Substitutions in a nanobody against PIR Superfamily Protein

Target, PIR Superfamily Protein: MNKLRDTINAFNNSITILNKACYDKQSLFLFFTFIDQLGWLSSSTEFSDGADFRNWLETYCDLTKLRCTSVDLWNTRCSFLHMGTAEHKHFNSKKHFRLAFYQNIDLSDQELVIEERKYQNPTKLVDVFDLYNCINDGIEEFIQNVESDPYLKSSVLDKCEKMNNLYIL

Starting nanobody and first parent, numbered sequentially: EVQLVESGGGLVQPGGSLRLSCAASGFTFDIYPMSWVRQAPGKGLEWVATIYQDDSFKDYVDSVKGRFTISRDNAKKSLYLQMNSLRAEDTAVYYCAKGYLFSLSGLSRGQGTLVTVSS

This is the structural model for those sequences.
């Protein structure tokens, strides 16, 4: 269990360093990478995909606190990786919302709706700290589930060890 | 169940010192940033200080910088606030809070501990 806690803390500490240095976008990019890795750690396969990312969120998080869905978060993650060419086609789909992030502003639900109407494409505003708290609450549930399931625990800890063996990490 | 229990408040003269403690239980303490917030009589909540998961990162409201020190002990699941050079305007109920804070509404906090600085 220490290997999992060390992995979680390394991500949270790195996100904090970027926030303290005023690199808010890079901090947010790293946070979506963190969600990717949580999806991979929890999966039964050696490779992760959008289903693993979304399944982790749906299993461990209360996304109603964010006013968005696991699909919206996955599309945002894909937008971060594919800026410039393919994202226009995916973001213009009426099945999906673009996400825009805000911090340091206390907005009511009514104020959020007013601000969201200003965007040309269907958009939902997400508070960055609500996102961080929502995912860390999900991490709490994930830790408890890993502790209680010997097969999941063995799989998760093996993947943490594989991650530690990457020379760049 | 998340539980946060503040203690160490009391009556103190201006220029005095107090050390507040917060005992945390029912959650994984070391994965969350922790904060102190306060509420002066007849006023709203005010953020005071935050300590991050790596305890080398700390933030303070300007009015307490140099006088207050936030600290944590992850092994004891405890948060602390050392308050020195206390002033009348520091009089408030002090709350320990879990998580990343910007909005103070909906905060996971304890019942608070009263600090009174009387001339």
């Amino acid at each position: 269990m220490n290997k999992l806690r060390d992995t979680i803390n390394a991500f949270n500490n790195s996100i904090t360093i970027l926030n303290k240095a005023c690199y808010d976008k890079q901090s947010l990019f790293l946070f979506f990478t963190f969600i990717d890795q949580l999806g991979w750690l929890s999966s039964s396969t050696e490779f992760s995909d959008g289903a693993d990312f979304r399944n982790w969120l749906e299993t461990y998080c209360d996304l109603t606190k964010l006013r968005c869905t696991s699909v919206d978060l996955w599309n945002t993650r894909c937008s971060f990786l594919h800026m410039g060419t393919a994202e226009h086609k995916h973001f213009n789909s009426k099945k999906h919302f673009r996400l825009a992030f805000y911090q340091n502003i206390d907005l009511s639900d009514q104020e959020l709706v007013i601000e969201e109407r200003k965007y040309q494409n269907p958009t939902k505003l997400v508070d960055v700290f609500d996102l961080y708290n929502c995912i860390n609450d999900g991490i709490e549930e994930f830790i408890q589930n890993v502790e209680s399931d010997p097969y999941l625990k063995s799989s998760v800890l093996d993947k943490c060890e594989k991650m530690n063996n990457l020379y760049i990490l | 169940e998340v539980q946060l229990v503040e203690s160490g408040g009391g009556l103190v003269q201006p220029g005095g010192s107090l050390r507040l403690s917060c005992a945390a239980s029912g959650f994984t303490f070391d994965i969350y940033p922790m904060s102190w917030v306060r509420q002066a009589p007849g006023k709203g909540l005010e953020w005071v200080a935050t300590i991050y998961q790596d305890d080398s990162f700390k933030d303070y409201v300007d009015s307490v910088k140099g006088r207050f020190t936030i600290s944590r002990d992850n092994a004891k699941k405890s948060l602390y606030l050392q308050m020195n050079s206390l002033r009348a305007e520091d009089t408030a109920v002090y709350y320990c809070a879990k998580g990343y804070l910007f909005s103070l509404s909906g905060l996971s906090r304890g019942q608070g501990t009263l600090v009174t600085v009387s001339s």

All structures and effects described here are a model's predictions and have not been verified by measurement.

1. What does T28Q + Y100V do? Binder Thr28 in CDR1 hydrogen-bonds to target Glu140, while binder Tyr100 in CDR3 rests against target Phe129, Tyr132 and Asn133. Result: Predicted binding is much weaker, with no reliable placement. Valine probably cannot cover the ring's surface, and glutamine may overshoot threonine's partner.

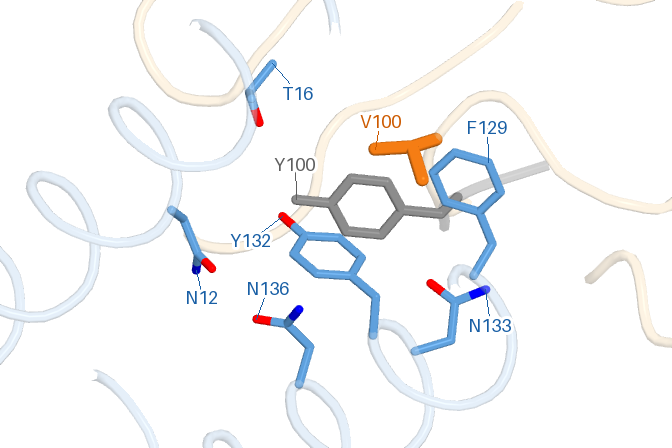
Y100V is shown with the old side chain gray, the new one orange, and target residues including Phe129, Tyr132 and Asn133 blue. These views use one predicted model apiece and draw its polar contacts as dashes; a bond that most other predictions lack is treated as absent in the text.

2. How does P33F + F102G fare? Binder Pro33 has no consistent contact, whereas Phe102 lies against target Asn104, Ile105, Asp106 and Phe129. Result: The pair is expected to hurt greatly. The binding arrangement is uncertain, but a bulky ring at position 33 might crowd CDR1.

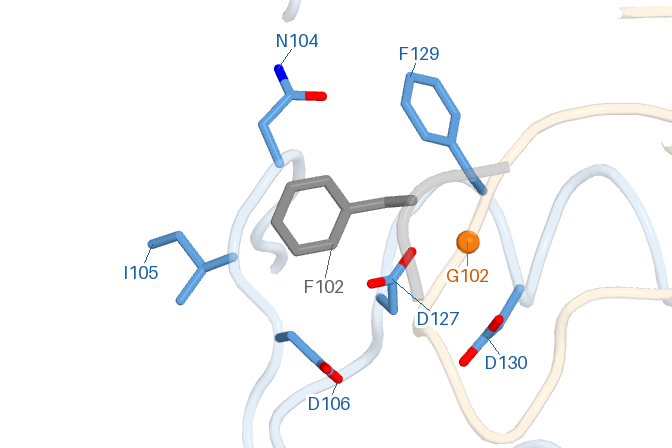
F102G beside target Asn104, Ile105, Asp106 and Phe129.

3. What follows from F27I + Y32L? In CDR1, Phe27 grazes target Glu140, and Tyr32 hydrogen-bonds to target Asn136 and Asp137. Result: This is predicted to impair binding severely. No dependable complex emerges, perhaps because leucine's side chain cannot form those bonds.

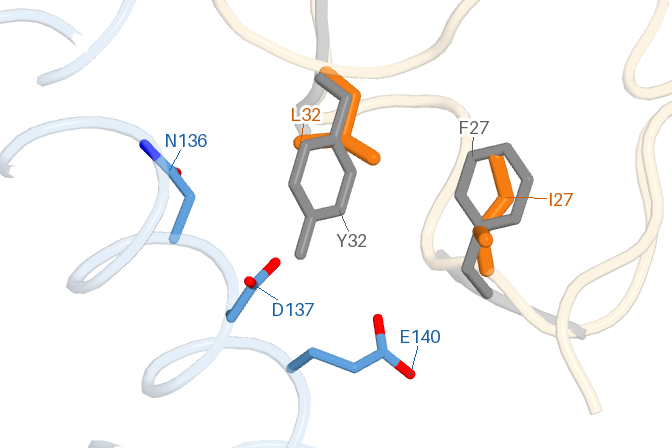
F27I + Y32L overlaid on the parent's pose, near target Asn136, Asp137 and Glu140.

4. Does I31N + Y32N help or hurt? Binder Ile31 nestles against target Ile139 and Glu140, beside the hydrogen-bonding tyrosine. Result: It is expected to hurt greatly, leaving the placement unresolved. Two small amides probably supply too little nonpolar surface for this helix.

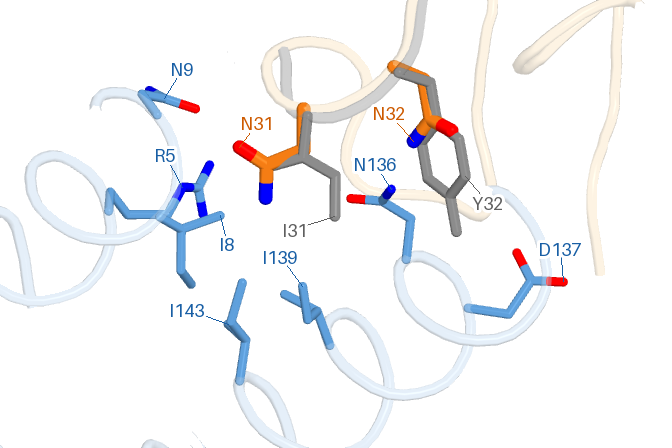
I31N + Y32N overlaid on the parent's pose, near target Ile8, Asn136 and Ile139.

5. What about D30Y + Y32K? Binder Asp30 forms a salt bridge with target Arg5, and Tyr32 bonds to target Asn136 and Asp137. Result: Predicted binding is far weaker, and the new contacts are uncertain. Tyrosine cannot keep the charge pair, and flexible lysine may replace a ring poorly.

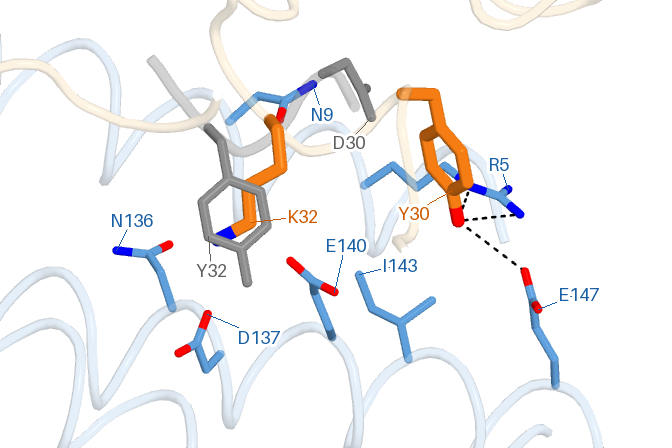
D30Y + Y32K with target Arg5, Asn136 and Asp137.

6. How does Y52G + F102I compare with the parent? Binder Tyr52 in CDR2 leans on target Thr16, and Phe102 meets target residues 104 to 106 and Phe129. Result: The design is predicted to impair binding severely. It has no convincing placement, possibly because glycine leaves target Thr16 uncovered and loosens CDR2.

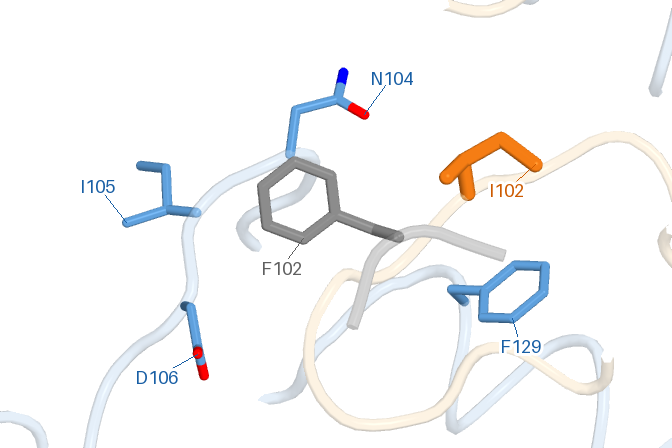
F102I near target Asn104, Ile105 and Phe129.

7. What is the effect of D59Y + L101F? Binder Asp59 pairs with the charge of target Lys20, and Leu101 brushes target Phe129. Result: Predicted binding is much weaker. The contacts cannot be assigned, but removing the salt bridge is a plausible cause.

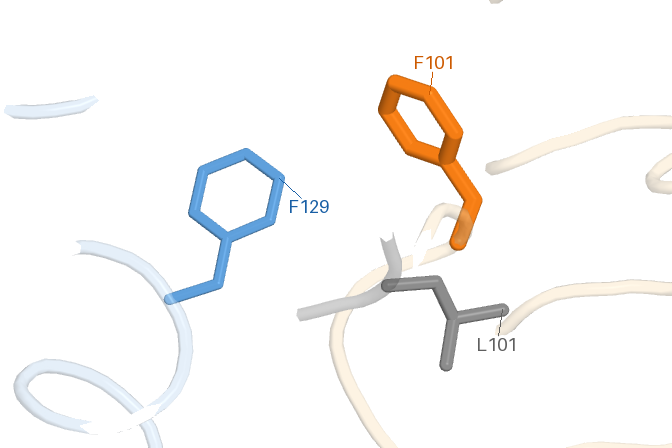
L101F overlaid on the parent's pose, beside target Phe129.

8. What happens with K58I + F102G? Binder Lys58 grazes target Lys20, and Phe102 lies against target residues 104 to 106 and Phe129. Result: Predicted binding is stronger, and this design becomes the parent. Ile58 and Gly102 touch the target only lightly, but binder Ser103 gains hydrogen bonds to target Asp130. Glycine may let CDR3 settle closer, and removing lysine may ease repulsion from target Lys20. Since design 2 shared F102G, suspicion there falls on P33F.

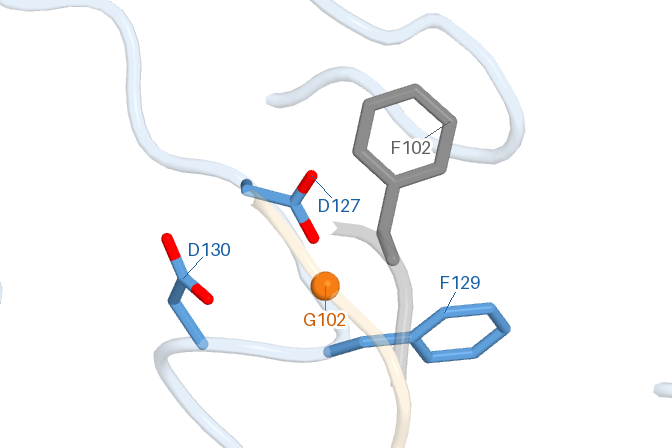
F102G near target Asp127, Phe129 and Asp130, with the earlier binder overlaid on the new pose.

9. What does D30H + K98Y do? Binder Asp30 forms a salt bridge with target Arg5, and Lys98 in this parent just reaches target Asp137. Result: It is expected to hurt greatly. No trustworthy pose remains, perhaps because both substitutions remove charges that complement the target.

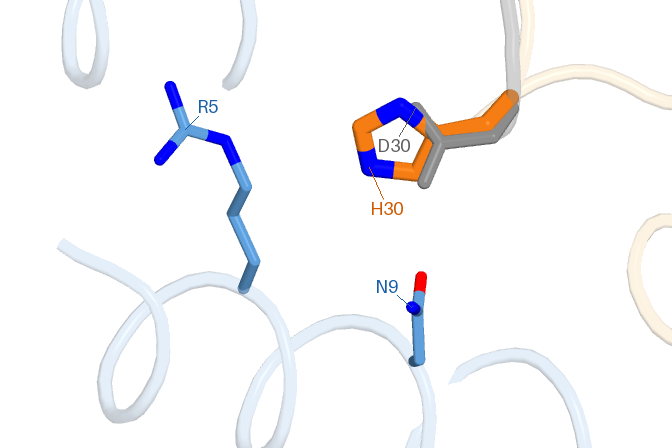
D30H beside target Arg5 and Asn9.

10. Does F57L + L101K help or hurt? Binder Phe57 covers target Thr16, Ile17 and Lys20, while Leu101 skims target Phe129. Result: The pair is expected to help and is carried forward. Leu57 keeps the same partners, suggesting that a ring is unnecessary, and Lys101 brushes target Asn104 and Phe129. Binder Asp30 and Ile31 gain backbone hydrogen bonds to target Asn9 and Asn136, respectively, which may outweigh one bond lost by binder Ser103.

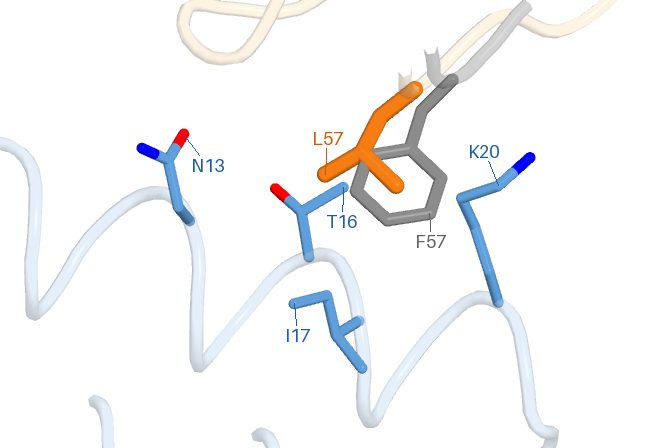
F57L with target Thr16, Ile17 and Lys20.

11. How does D30S + Y100F fare? Binder Asp30 has a backbone bond to target Asn9, and Tyr100 sits against target Phe129, Tyr132 and Asn133. Result: Predicted binding is far weaker. Phe100 preserves the ring's contacts, but Ser30 only grazes target Arg5 and Asn9, and binder Ile31 and Gln53 each lose a contact. A looser CDR1 may be responsible, though the missing tyrosine hydroxyl could also matter.

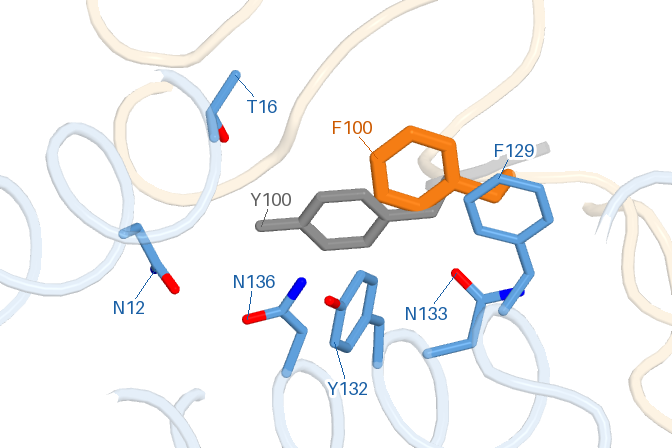
Y100F among target Phe129, Tyr132 and Asn133.

12. What follows from Y32N + G99L? Binder Tyr32 engages target Asn136, Asp137 and Glu140, while Gly99 lightly meets target Asn133. Result: This is predicted to impair binding severely. Asn32 bonds only to target Asn136, probably lacking tyrosine's reach. Leu99 adds little contact, and binder Tyr100 trades target Phe129 for Asn136.

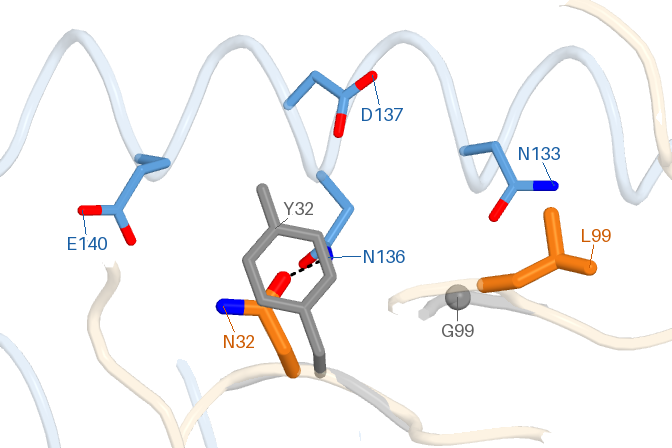
Y32N + G99L with target Asn133, Asn136, Asp137 and Glu140.

13. What about Y32N + Q53G? Binder Tyr32 holds target Asn136, Asp137 and Glu140, and Gln53 rests on target Asn9 and Asn12. Result: The pair is expected to hurt greatly. Both new residues make only glancing contact, and two CDR1 backbone bonds and the salt bridge to target Lys20 disappear. Shortening both side chains probably loosens the two loops.

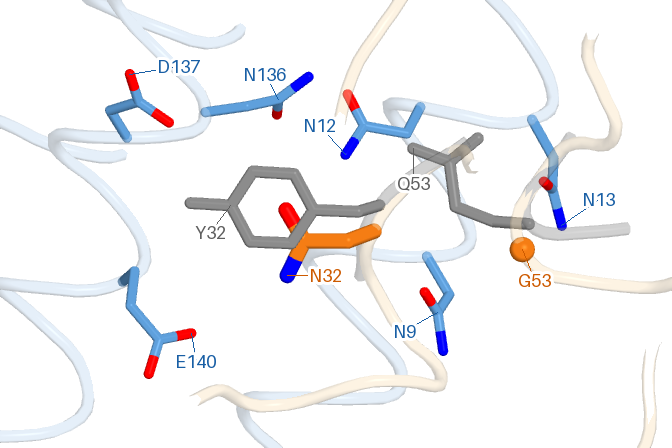
Y32N + Q53G near target Asn9, Asn13, Asn136 and Glu140.

14. What is the effect of Y100M + G102R? Binder Tyr100 covers target Phe129, Tyr132 and Asn133, while Gly102 skims target Asp106, Asp127, Phe129 and Asp130. Result: Predicted binding is much weaker, with no settled arrangement. Methionine lacks the flat ring, and arginine may be hard to accommodate despite the nearby acids.

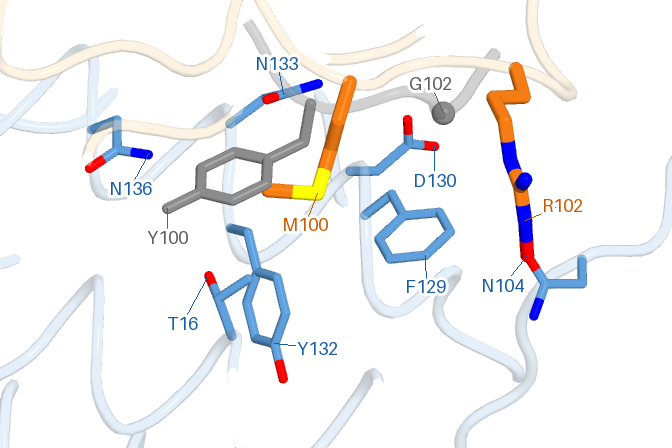
Y100M + G102R with target Phe129, Asp130 and Tyr132.

15. How does K101N + G102N compare? Binder Lys101 brushes target Asn104 and Phe129, and Gly102 lies lightly against that phenylalanine and nearby aspartates. Result: It is predicted to impair binding. Asn101 has no stable contact, while Asn102 meets target Asp127 and Phe129 and bonds to Asp130. However, binder Ile58, Lys98 and Ser103 lose polar interactions, suggesting that the new side chain displaces useful contacts.

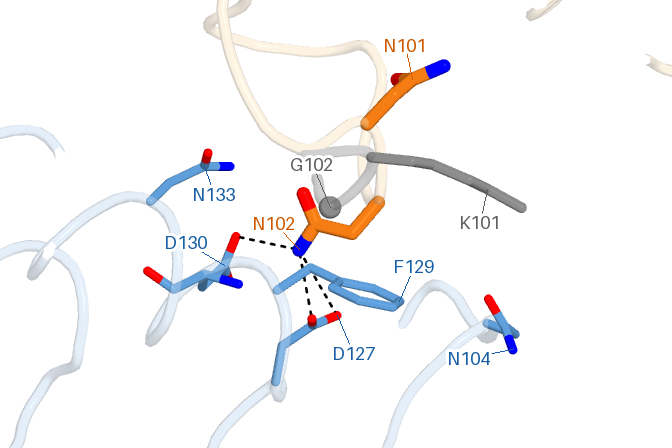
K101N + G102N near target Asn104, Asp127, Phe129 and Asp130.

16. What happens with P33A + I58E? Binder Pro33 grazes target Asn136, and Ile58 makes a backbone hydrogen bond to target Lys20. Result: The pair is predicted to improve binding and gives the new parent. Glu58 keeps that bond, Ala33 has no lasting contact, and binder Ile31 and Leu57 each lose one, so contacts do not explain the gain. Glutamate may complement the target lysine's charge.

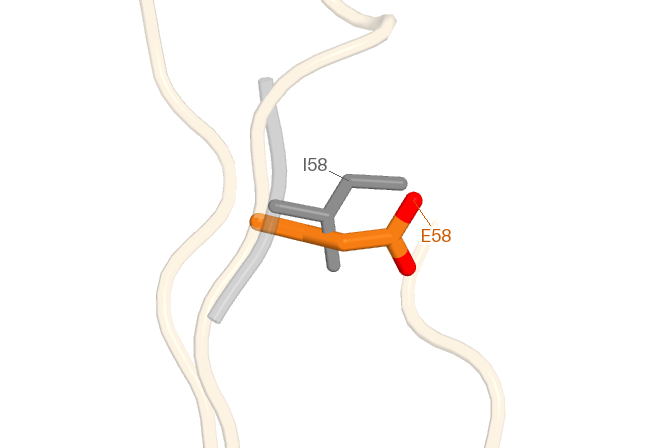
I58E, with no target residue near enough to be drawn.

17. Does Q53N + D54N help or hurt? Binder Gln53 lies against target Asn9 and Asn12, and Asp54 has packing and a backbone bond with target Asn13. Result: It is expected to hurt. Asn53 now bonds to target Asn13, Asn54 scarcely reaches the target, and binder Thr28 and Asp30 each lose a contact. The shorter amide at 53 may shift the binder along this helix.

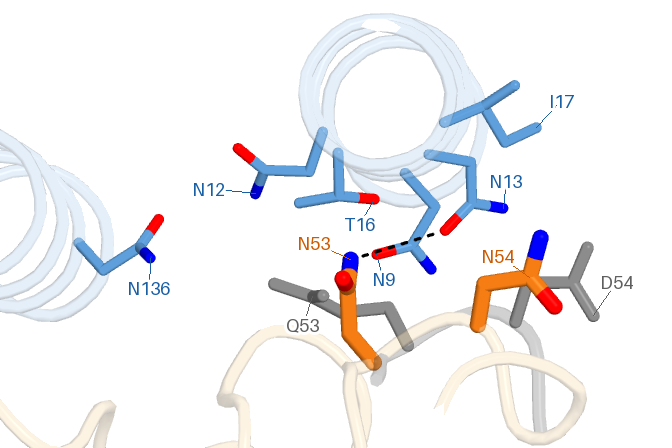
Q53N + D54N beside target Asn9, Asn12 and Asn13.

18. What does Y100R + L107V do? Binder Tyr100 presses against target Phe129, Tyr132 and Asn133, the last of which binder Leu107 brushes. Result: Predicted binding is far weaker, and the placement is unreliable. Charged arginine probably suits this aromatic patch poorly.

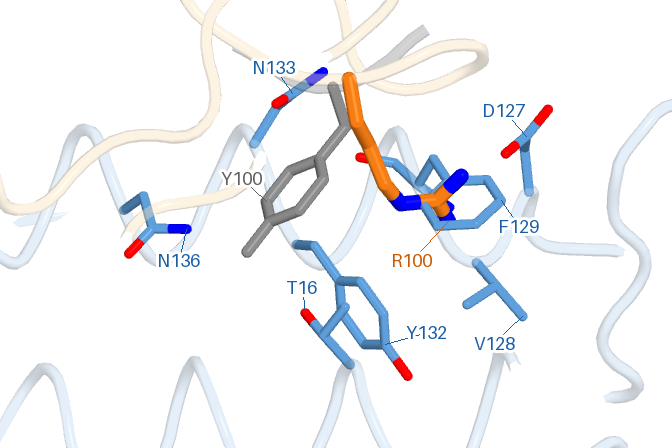
Y100R overlaid on the parent's pose, near target Phe129, Tyr132 and Asn133.

Design 16 is the best overall, with much stronger predicted binding than the start. It carries P33A + F57L + K58E + L101K + F102G: EVQLVESGGGLVQPGGSLRLSCAASGFTFDIYAMSWVRQAPGKGLEWVATIYQDDSLEDYVDSVKGRFTISRDNAKKSLYLQMNSLRAEDTAVYYCAKGYKGSLSGLSRGQGTLVTVSS

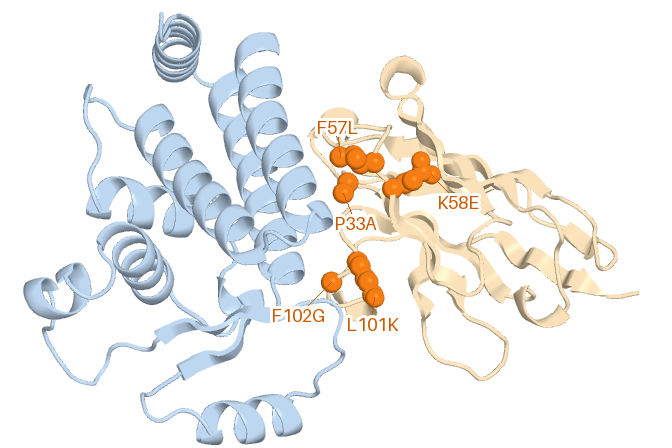
The final complex, with the target pale blue, the binder pale orange and side chains that differ from the start as orange spheres.

The predictions favor a binder that grips the target's helices with all three loops. In CDR1, Thr28 hydrogen-bonds to target Glu140, Asp30 has a backbone bond to target Asn9, nonpolar Ile31 meets target Ile8, Ile139 and Ile143, and Tyr32 offers a ring and hydroxyl to target Asn136 and Asp137.

In CDR2, they favor aromatic Tyr52 against target Thr16, polar Gln53 and Asp54 along the target's asparagines, and nonpolar Leu57 with acidic Glu58 and Asp59 around target Lys20. In CDR3, positive Lys98 pairs with target Asp137, Tyr100 covers the aromatic patch, and small Gly102 appears to let Ser103 reach target Asp130.

Because substitutions came in pairs, individual roles remain inferences. Still, the predictions argue against replacing binder Asp30, Tyr32 or Tyr100, shortening Gln53, adding bulk at 33 or 102, or removing the charges at 59 and 98.